# Reading a Binder Interface One Replacement at a Time

The target is a DUF3368 domain-containing protein from Bacteria.

Target sequence: MPETAIVDASTLIALERINLLDILCKIYGEIILPEAVISEFGTPTIDCYSTKKVESSLVKLLMSDLNIGRGESEVIALARETSMRIIIDDLKAGRLLKP

Starting binder sequence: DDKDQLAFFTNAYLGFKELFPAVMKALRERMAEVDKMDKKDKKEKKKLKKELRKIMKEFRDRLIRMRNLKNAAEERVRNQ

Predicted complex (target, then binder):
């Protein structure tokens, strides 16, 4: 069964640099990119993605309180709403585990 | 709340774990292609191999760190 994943901009950048963006389509049937990720990265050269507008108040809190960029904040917020598989920068995600 | 956080980090670890073998296979194949480069391109060959090893290490290190984050989230659930 194909699975859906939310992907952050840093992962798109890393895979684009090594010409492996299409691997995402081979692993997942659909990639969901919050609008802020598209703004940061641009339009990826793969066709398995869809864009989502993220309007959660959590986005603003993550940006202001944890100094997380808008792209990652939208990924985190959408992941919390949907419990979807995600691919995200471990350094930014680690800020969620602060004592 | 700790259960929600565990679900988040579990999904983050699994997402990267699913990506990792395909990326590593592609990088190893690229390394083999670089190994076949002509002797006259010796400096470029060394530069490309170094860059590929760095990228492979970065992906490997991220997988380890993401596993550690998931384990930390599990510990919090276990200890409440």
């Amino acid at each position: 069964m194909p699975e859906t994943a939310i992907v952050d901009a840093s992962t798109l950048i890393a895979l684009e640099r090594i010409n492996l963006l299409d691997i995402l389509c081979k692993i997942y049937g659909e990639i969901i990119l919050p609008e802020a990720v598209i703004s940061e990265f641009g339009t990826p050269t793969i066709d398995c993605y869809s864009t989502k507008k993220v309007e959660s108040s959590l986005v603003k809190l993550l940006m202001s309180d944890l100094n997380i960029g808008r792209g990652e904040s939208e990924v985190i917020a959408l992941a919390r709403e949907t419990s979807m598989r995600i691919i995200i920068d471990d350094l930014k995600a680690g800020r969620l585990l602060k004592p | 709340d700790d259960k929600d956080q565990l679900a988040f980090f579990t999904n983050a670890y699994l997402g990267f774990k699913e990506l990792f073998p395909a990326v590593m296979k592609a990088l190893r194949e690229r390394m083999a292609e670089v190994d076949k480069m002509d002797k006259k391109d010796k400096k470029e060959k060394k530069k490309l191999k170094k860059e590929l090893r760095k990228i492979m290490k970065e992906f490997r290190d991220r997988l380890i760190r993401m596993r550690n984050l998931k384990n930390a989230a599990e510990e919090r659930v276990r200890n409440q």

All the structures and binding outcomes below come from computation; none has been measured.

## A12N

A12 sits on helix 1 of the binder, where its small methyl side chain packs on I86 of the target. The replacement puts a polar asparagine there, a residue able to form hydrogen bonds. The starting design is the first parent.

The mutant is a far poorer predicted binder, so the parent stays as it is. Yet the modelled contacts look richer, not thinner: N12 still packs on I86 and adds a side-chain H-bond to the backbone of the target's I88. Nothing in the contacts explains the drop. A new hydrogen bond in a model is no guarantee of a better prediction.

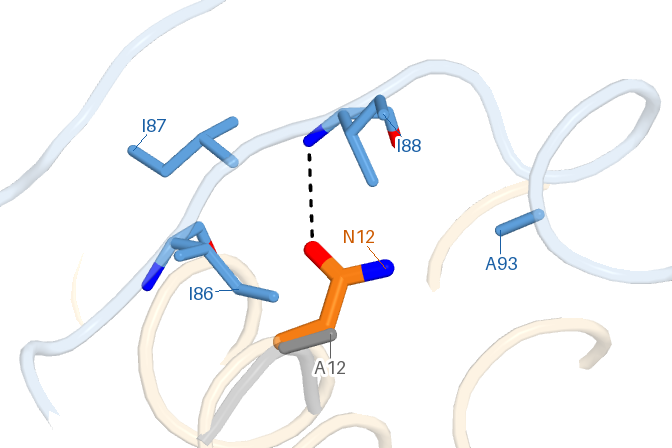
Close-up of A12N, with the old side chain in gray, the new one in orange and the target's I86, I87, I88 and A93 in blue. These views use one predicted model apiece and draw its polar contacts as dashes; only those that persist from model to model count as bonds in the text.

## L69G/R76Q

Both replacements fall on helix 2. In the parent, L69 packs on the target's D90, G94 and L97. Further along, R76 packs on L97 and makes an H-bond to its backbone. Glycine removes the first side chain altogether; glutamine shortens the second and takes away its charge.

This double mutant is a poorer predicted binder, and the parent is kept. G69 has no lasting contact with the target, and Q76 only grazes L97. A likely reason is the loss of apolar surface at 69 together with the weakened hold at 76, but the pair can't say how much each contributes.

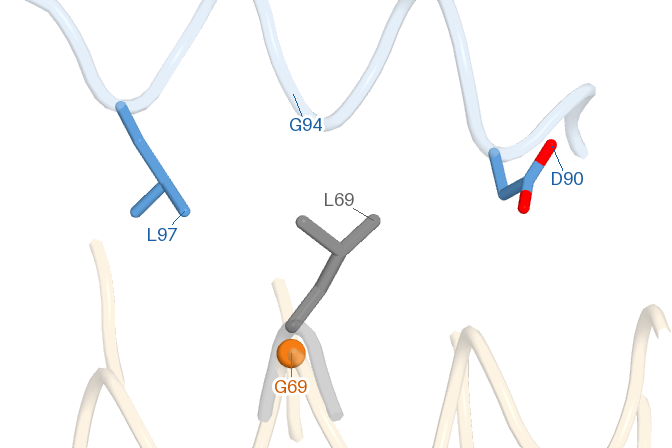
Close-up of L69G, with the target's D90, G94 and L97.

## F8S/R76Q

F8, on helix 1, packs on the target's I76, A79, I86 and L96, a thoroughly apolar set of neighbors. Here it becomes serine, which is small and polar. R76Q comes along again, altering the arginine that holds L97.

Compared with the parent, the mutant is a poorer predicted binder and isn't carried forward. S8 gives up all four apolar contacts and has a single H-bond to the target's R80 in their place. Q76 makes only fleeting contact with L97 and K98. Losing a large aromatic side chain among apolar residues probably hurts, although the second replacement clouds the verdict.

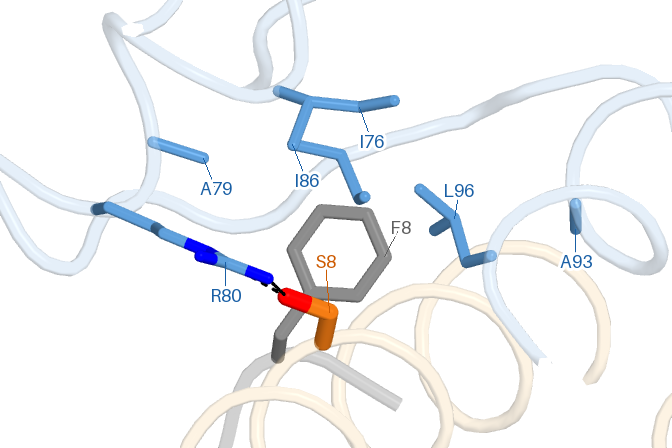
Close-up of F8S, with the target's I76, A79, R80, I86, A93 and L96.

## F8L/R62Y

Position 8 now receives leucine, which is still apolar but smaller than phenylalanine and not aromatic. On helix 2, R62 forms a salt bridge with the target's D90 in the parent; tyrosine takes its place.

Again the prediction is for a poorer binder, and the parent holds. L8 keeps its packing on I76 and L96 but no longer reaches A79 or I86. Y62 packs on D89, and the salt bridge with D90 is gone, as it must be once the positive charge is removed. Less apolar contact at one position and a lost charge pair at the other are both plausible causes, and this mutant doesn't separate them.

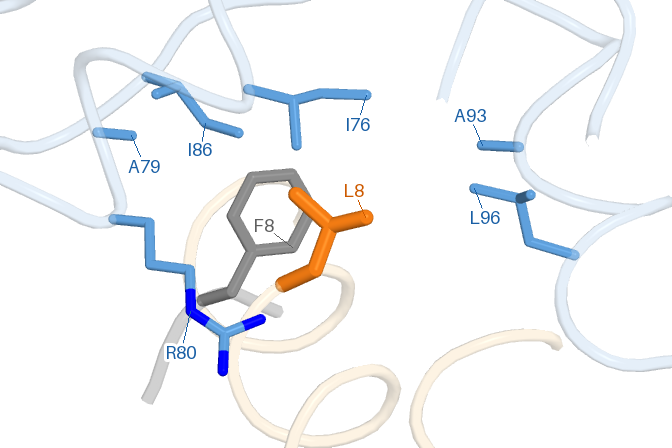
Close-up of F8L, with the target's I76, A79, R80, I86, A93 and L96.

## K3E

K3 lies near the start of helix 1 and has no lasting contact with the target. The replacement reverses its charge, from positive to negative.

The mutant is about as good a predicted binder as the parent, which remains in place. E3 makes no lasting contact either. The simplest inference is that this side chain is too far from the target for its charge to matter much.

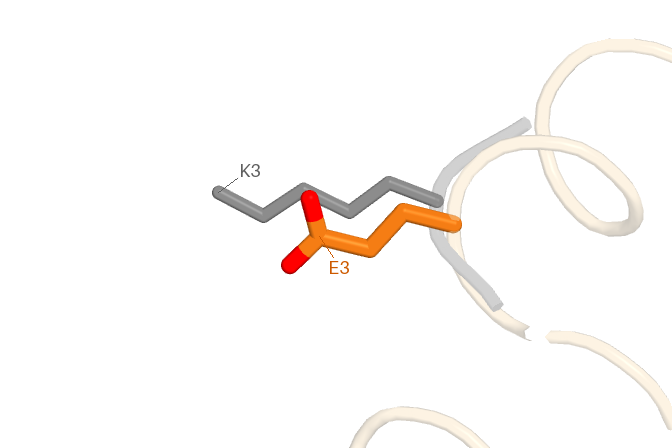
Close-up of K3E, where no target residue is close enough to be drawn.

## R76G

This mutant tests position 76 by itself. The parent's R76 packs on the target's L97 and makes an H-bond to its backbone; glycine leaves no side chain to do either.

The predicted binding is about the same, and the parent carries on unchanged. G76 has no lasting target contact, so the arginine's contacts appear to be worth little on their own in this design. That invites a second look at the two pairs containing R76Q: their other replacements, L69G and F8S, may carry more of the loss. It remains an inference, since glutamine is never tried alone.

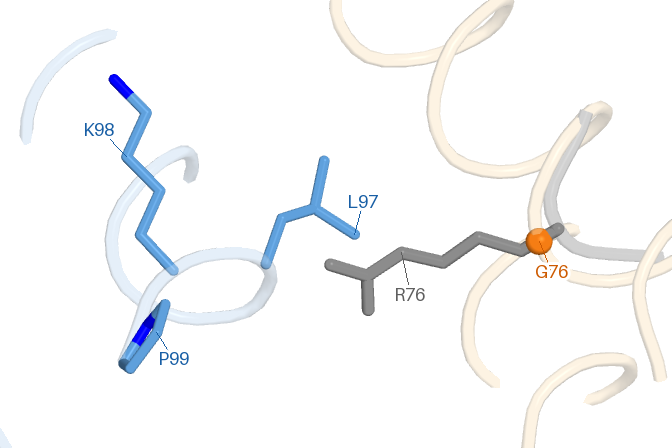
Close-up of R76G, with the target's L97, K98 and P99.

## N11L

N11, on helix 1, is a busy polar residue. Its side chain makes H-bonds to R85 and to the backbone of S83, it packs on M84 and R85, and its own backbone is hydrogen-bonded to that of I86. Leucine is similar in size but can't form side-chain hydrogen bonds.

The mutant turns out a poorer predicted binder, and the parent is retained. L11 packs on S83, M84 and R85, so it still touches the target, but every hydrogen bond listed for this residue is gone. Contact without polar partners is probably a bad exchange here.

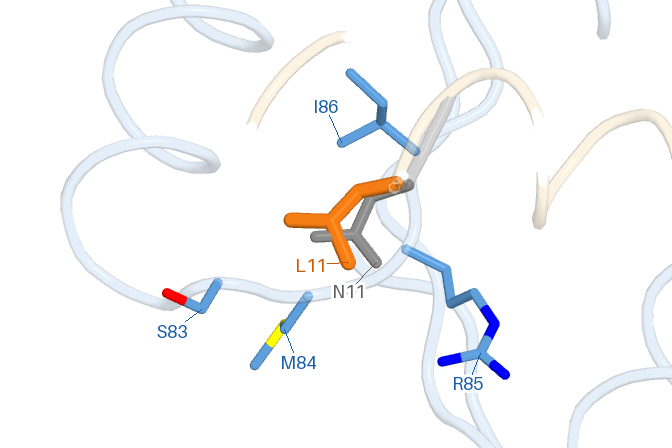
Close-up of N11L, with the target's S83, M84, R85 and I86.

## L19Y

L19 sits on helix 1 and packs on the target's I27 and I87. Tyrosine is larger, aromatic and carries a hydroxyl group.

The result is a poorer predicted binder than the parent, which stays. Y19 packs on the same two isoleucines, so the contact list at this position doesn't reveal the problem. Nearby, the backbone H-bond from the binder's G15 to the target's Y28 disappears. Perhaps the bulkier side chain fits less comfortably among these apolar neighbors.

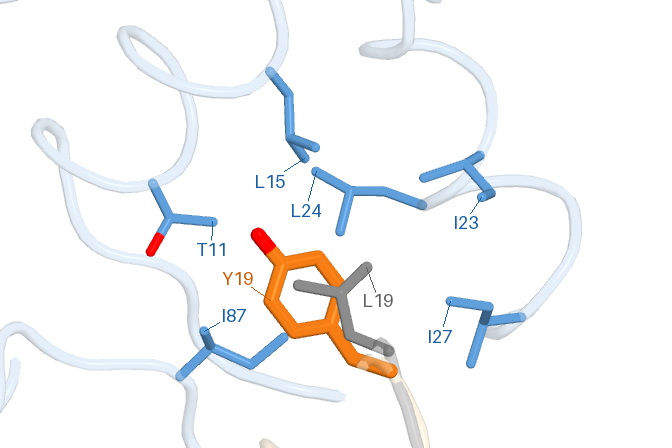
Close-up of L19Y, with the target's T11, L15, I23, L24, I27 and I87.

## A26G

A26 lies toward the end of helix 1, where its methyl group packs on the target's L20. Glycine trims that group away.

The mutant and the parent are nearly level as predicted binders, and the parent is kept. G26 hardly meets L20. Elsewhere, the binder's L27 now packs on I18, and R62 gains H-bonds to T11 and to the backbone of I88. The alanine's contact is small to begin with, which may be why losing it costs so little.

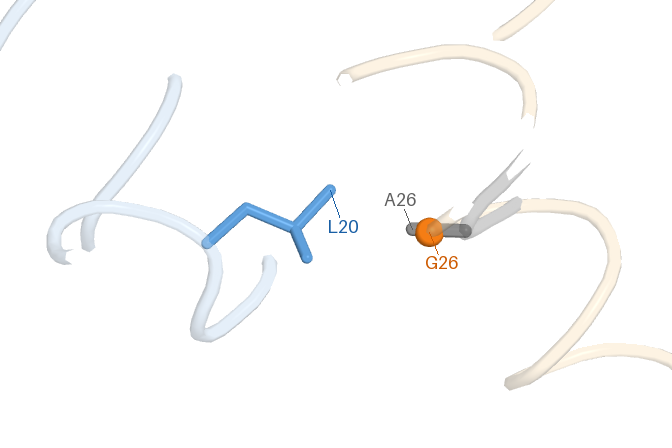
Close-up of A26G, with the target's L20.

## L19R

Position 19 is tried again, this time with arginine: long, flexible and positively charged, in place of a leucine that packs on I27 and I87.

This is a far poorer predicted binder, and the parent survives. The model doesn't settle on a trustworthy arrangement of the complex, so there are no new contacts to interpret. A large charged side chain is likely to be unwelcome beside two isoleucines.

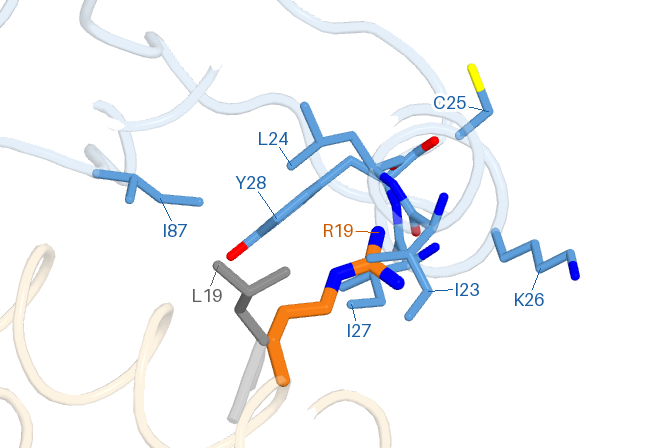
Close-up of L19R, laid onto the earlier design's pose, with the target's I23, L24, C25, K26, I27, Y28 and I87.

## F9S

F9, next to F8 on helix 1, packs on the target's A93, L96 and L97. Serine removes the aromatic ring and leaves a small polar group.

The mutant is a far poorer predicted binder, so nothing changes in the parent. S9 keeps only a contact with L97. The binder's M66 and L69 both pick up packing on A93, but this doesn't restore the prediction. The likely cause is the loss of large apolar surface against an apolar part of the target.

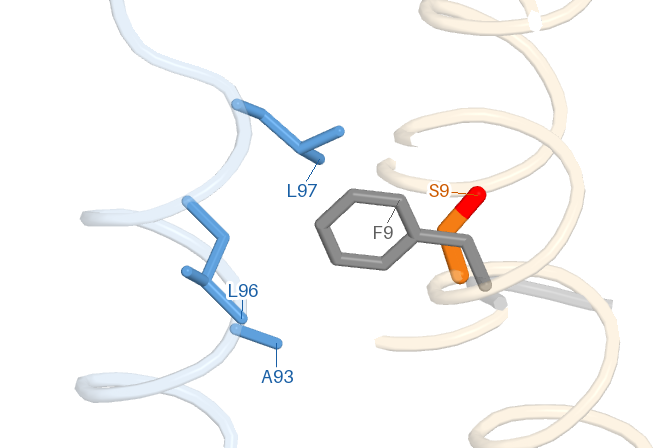
Close-up of F9S, with the target's A93, L96 and L97.

## F8Y/E18M

Two helix 1 residues change together. F8, with its packing on I76, A79, I86 and L96, becomes tyrosine, which keeps the ring and adds a hydroxyl. E18, which makes an H-bond to Y28 and a salt bridge with R85, becomes methionine, which is uncharged.

The pair gives a far poorer predicted binder, and the parent is not replaced. Y8 still packs on I76, I86 and L96. M18 packs on the target's E3, I27 and Y28, but the salt bridge with R85 is lost, and so is the H-bond from the binder's N11 to R85. Losing a negative charge opposite an arginine is a reasonable suspect, though the tyrosine may contribute too.

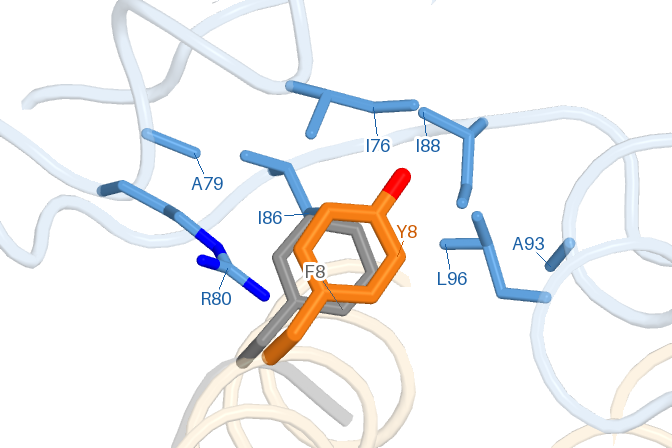
Close-up of F8Y, with the target's I76, A79, R80, I86, I88, A93 and L96.

## A12N/I55N

The asparagine at position 12 returns, now with a second one on helix 2. In the parent, A12 packs on I86 and I55 packs on I18. Both apolar side chains become polar.

This mutant is a far better predicted binder, and it becomes the new parent. N12 packs on I86 and I88 and makes an H-bond to the backbone of I88, while N55 still packs on I18. Around them, F8 gains packing on I88, and N11 now makes its backbone-directed H-bond to M84 instead of S83. The G15 backbone H-bond to Y28 is lost, so that bond isn't essential to a good prediction.

The contacts don't explain why A12N fares so badly alone and so well here. I55N is never tried by itself, so the credit belongs to the combination.

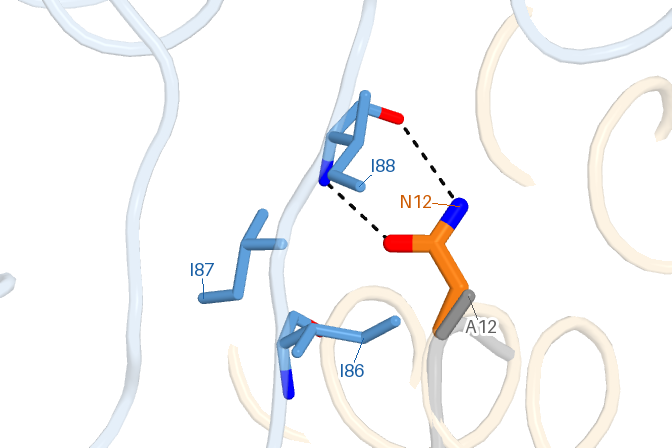
Close-up of A12N, with the target's I86, I87 and I88.

## F16M

In the new parent, F16 on helix 1 packs on the target's I87, I88 and D89. Methionine is also apolar, but it is slender and flexible where phenylalanine is broad and aromatic.

The mutant is a far poorer predicted binder, and the parent stands. M16 just skims I87, and F8 loses its packing on I88. The probable reason is that methionine doesn't replace the broad contact surface of the ring.

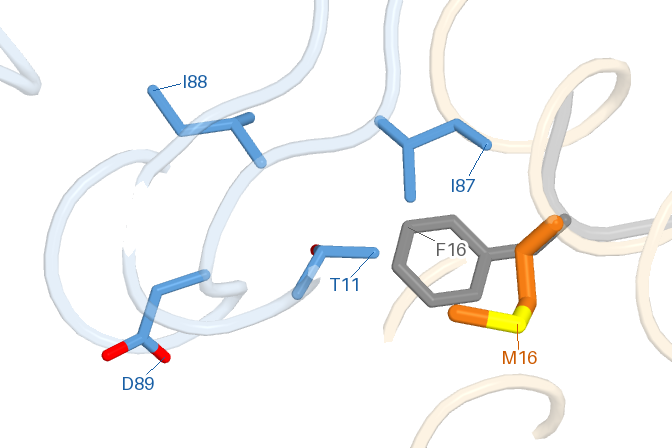
Close-up of F16M, with the target's T11, I87, I88 and D89.

## F16V

Valine offers another apolar option at position 16, shorter than methionine and branched. The parent's phenylalanine still packs on I87, I88 and D89.

Here too the mutant is a far poorer predicted binder and is set aside. V16 packs on I87 but not on I88 or D89, and N11 loses its H-bond to R85. Being apolar is evidently not enough at this position; size, and perhaps aromaticity, seems to count.

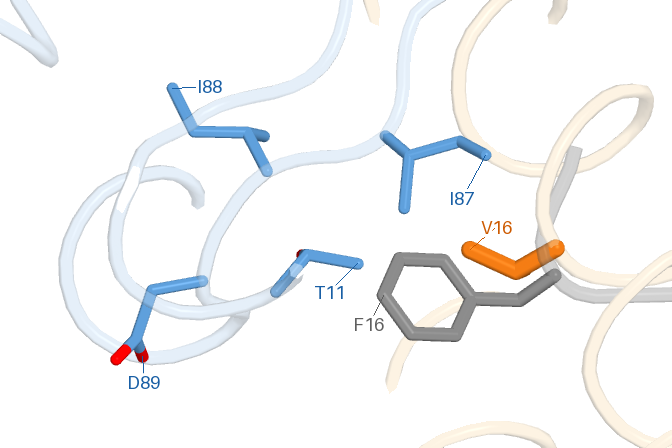
Close-up of F16V, with the target's T11, I87, I88 and D89.

## F16M/E18D

F16M reappears with a companion, E18D. The parent's E18 makes an H-bond to Y28 and a salt bridge with R85; aspartate keeps the negative charge on a shorter side chain.

The double mutant is a far poorer predicted binder, leaving the parent in place. D18 preserves both contacts of the old glutamate, whereas M16 again has only a marginal touch on I87. Since F16M is already far poorer alone, the loss of the ring probably accounts for much of the result. What E18D does by itself remains unknown.

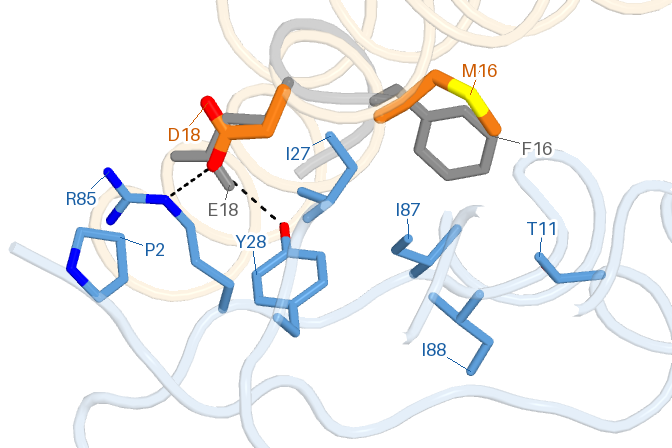
Close-up of F16M/E18D, with the target's P2, T11, I27, Y28, R85, I87 and I88.

## N11W

In the current parent, N11 makes side-chain H-bonds to R85 and to the backbone of M84, and packs on R85 and I86. Tryptophan is far larger and mostly apolar.

A far poorer predicted binder results, and the parent is unchanged. W11 packs on M84 alone, with both hydrogen bonds gone. As with leucine, the replacement likely fails to supply the polar contacts that asparagine provides, and here the extra bulk may add to the trouble.

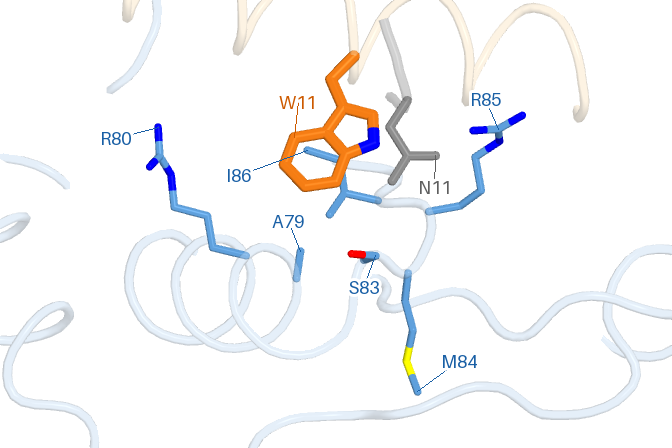
Close-up of N11W, with the target's A79, R80, S83, M84, R85 and I86.

## L19F

L19 packs on L15 and I27 in the current parent. Phenylalanine is apolar like leucine, but larger and aromatic.

The mutant is a far poorer predicted binder, so the parent remains. F19 packs on I27 and I87, while N11 loses its H-bond to R85 and its packing on I86. Polarity can't be the whole story at position 19, because this replacement has none to speak of. Tyrosine, arginine and phenylalanine are all larger than leucine, so limited room is a fair guess.

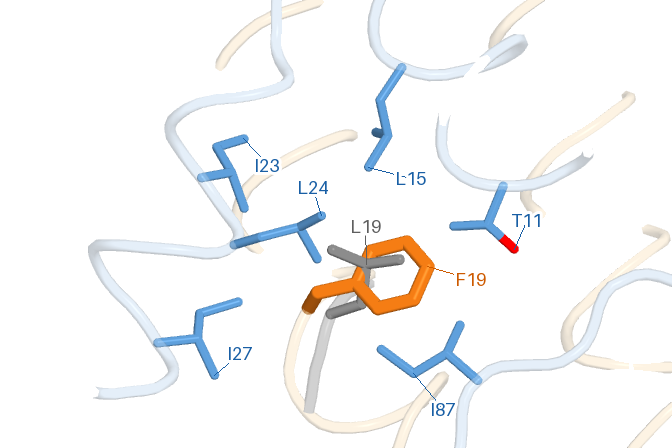
Close-up of L19F, with the target's T11, L15, I23, L24, I27 and I87.

## F59W

F59, on helix 2, packs on the target's L15 and I18. Tryptophan is also aromatic, with a larger surface.

The mutant is a better predicted binder than the parent and takes its place. W59 keeps both contacts and adds A14. Elsewhere, F8 and F9 both gain packing on L91. The larger aromatic side chain probably covers more of this apolar patch.

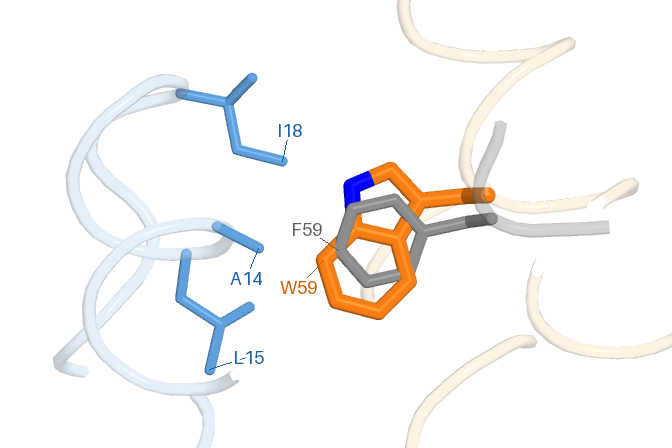
Close-up of F59W, with the target's A14, L15 and I18.

## The final design

The overall best is the starting design with A12N, I55N and F59W, and it is a far better predicted binder than the start.

Final binder sequence: DDKDQLAFFTNNYLGFKELFPAVMKALRERMAEVDKMDKKDKKEKKKLKKELRKNMKEWRDRLIRMRNLKNAAEERVRNQ

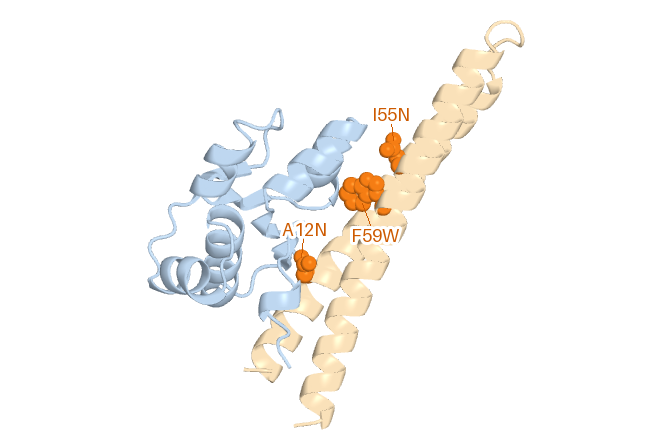
The whole final complex, with the target in pale blue, the binder in pale orange and the side chains that differ from the start as orange spheres.

## What this target wants from a binder

The predictions favor a helix 1 that presents large aromatic side chains to the target's apolar residues. F9 and F16 have the clearest support: serine at 9, and methionine or valine at 16, all give far poorer predictions. F8 probably belongs with them, but each of its replacements is tested alongside another change.

Among these aromatics, position 11 calls for a compact polar side chain that can bond with R85 and the nearby backbone. Leucine and tryptophan both lose those bonds and both do worse. A negative charge at 18 suits R85 and Y28, though no mutant tests it alone.

Position 19 favors leucine over anything larger, even though the final model shows no lasting contact there. On helix 2, position 59 rewards a broad aromatic side chain against A14, L15 and I18. An apolar residue at 69 looks useful, with the doubt that comes from a paired test.

Asparagines at 12 and 55 are favored together; asparagine at 12 alone, in the starting design, is not. Positions 3, 26 and 76 tolerate the single changes tried in that same design, so they look like less promising places to seek large gains.

What to avoid, then, is shrinking the aromatic side chains, trading N11's hydrogen bonds for apolar bulk, and crowding position 19. It is also unwise to judge a replacement by its new contacts alone: A12N gains a hydrogen bond in both its trials, and the predictions point in opposite directions.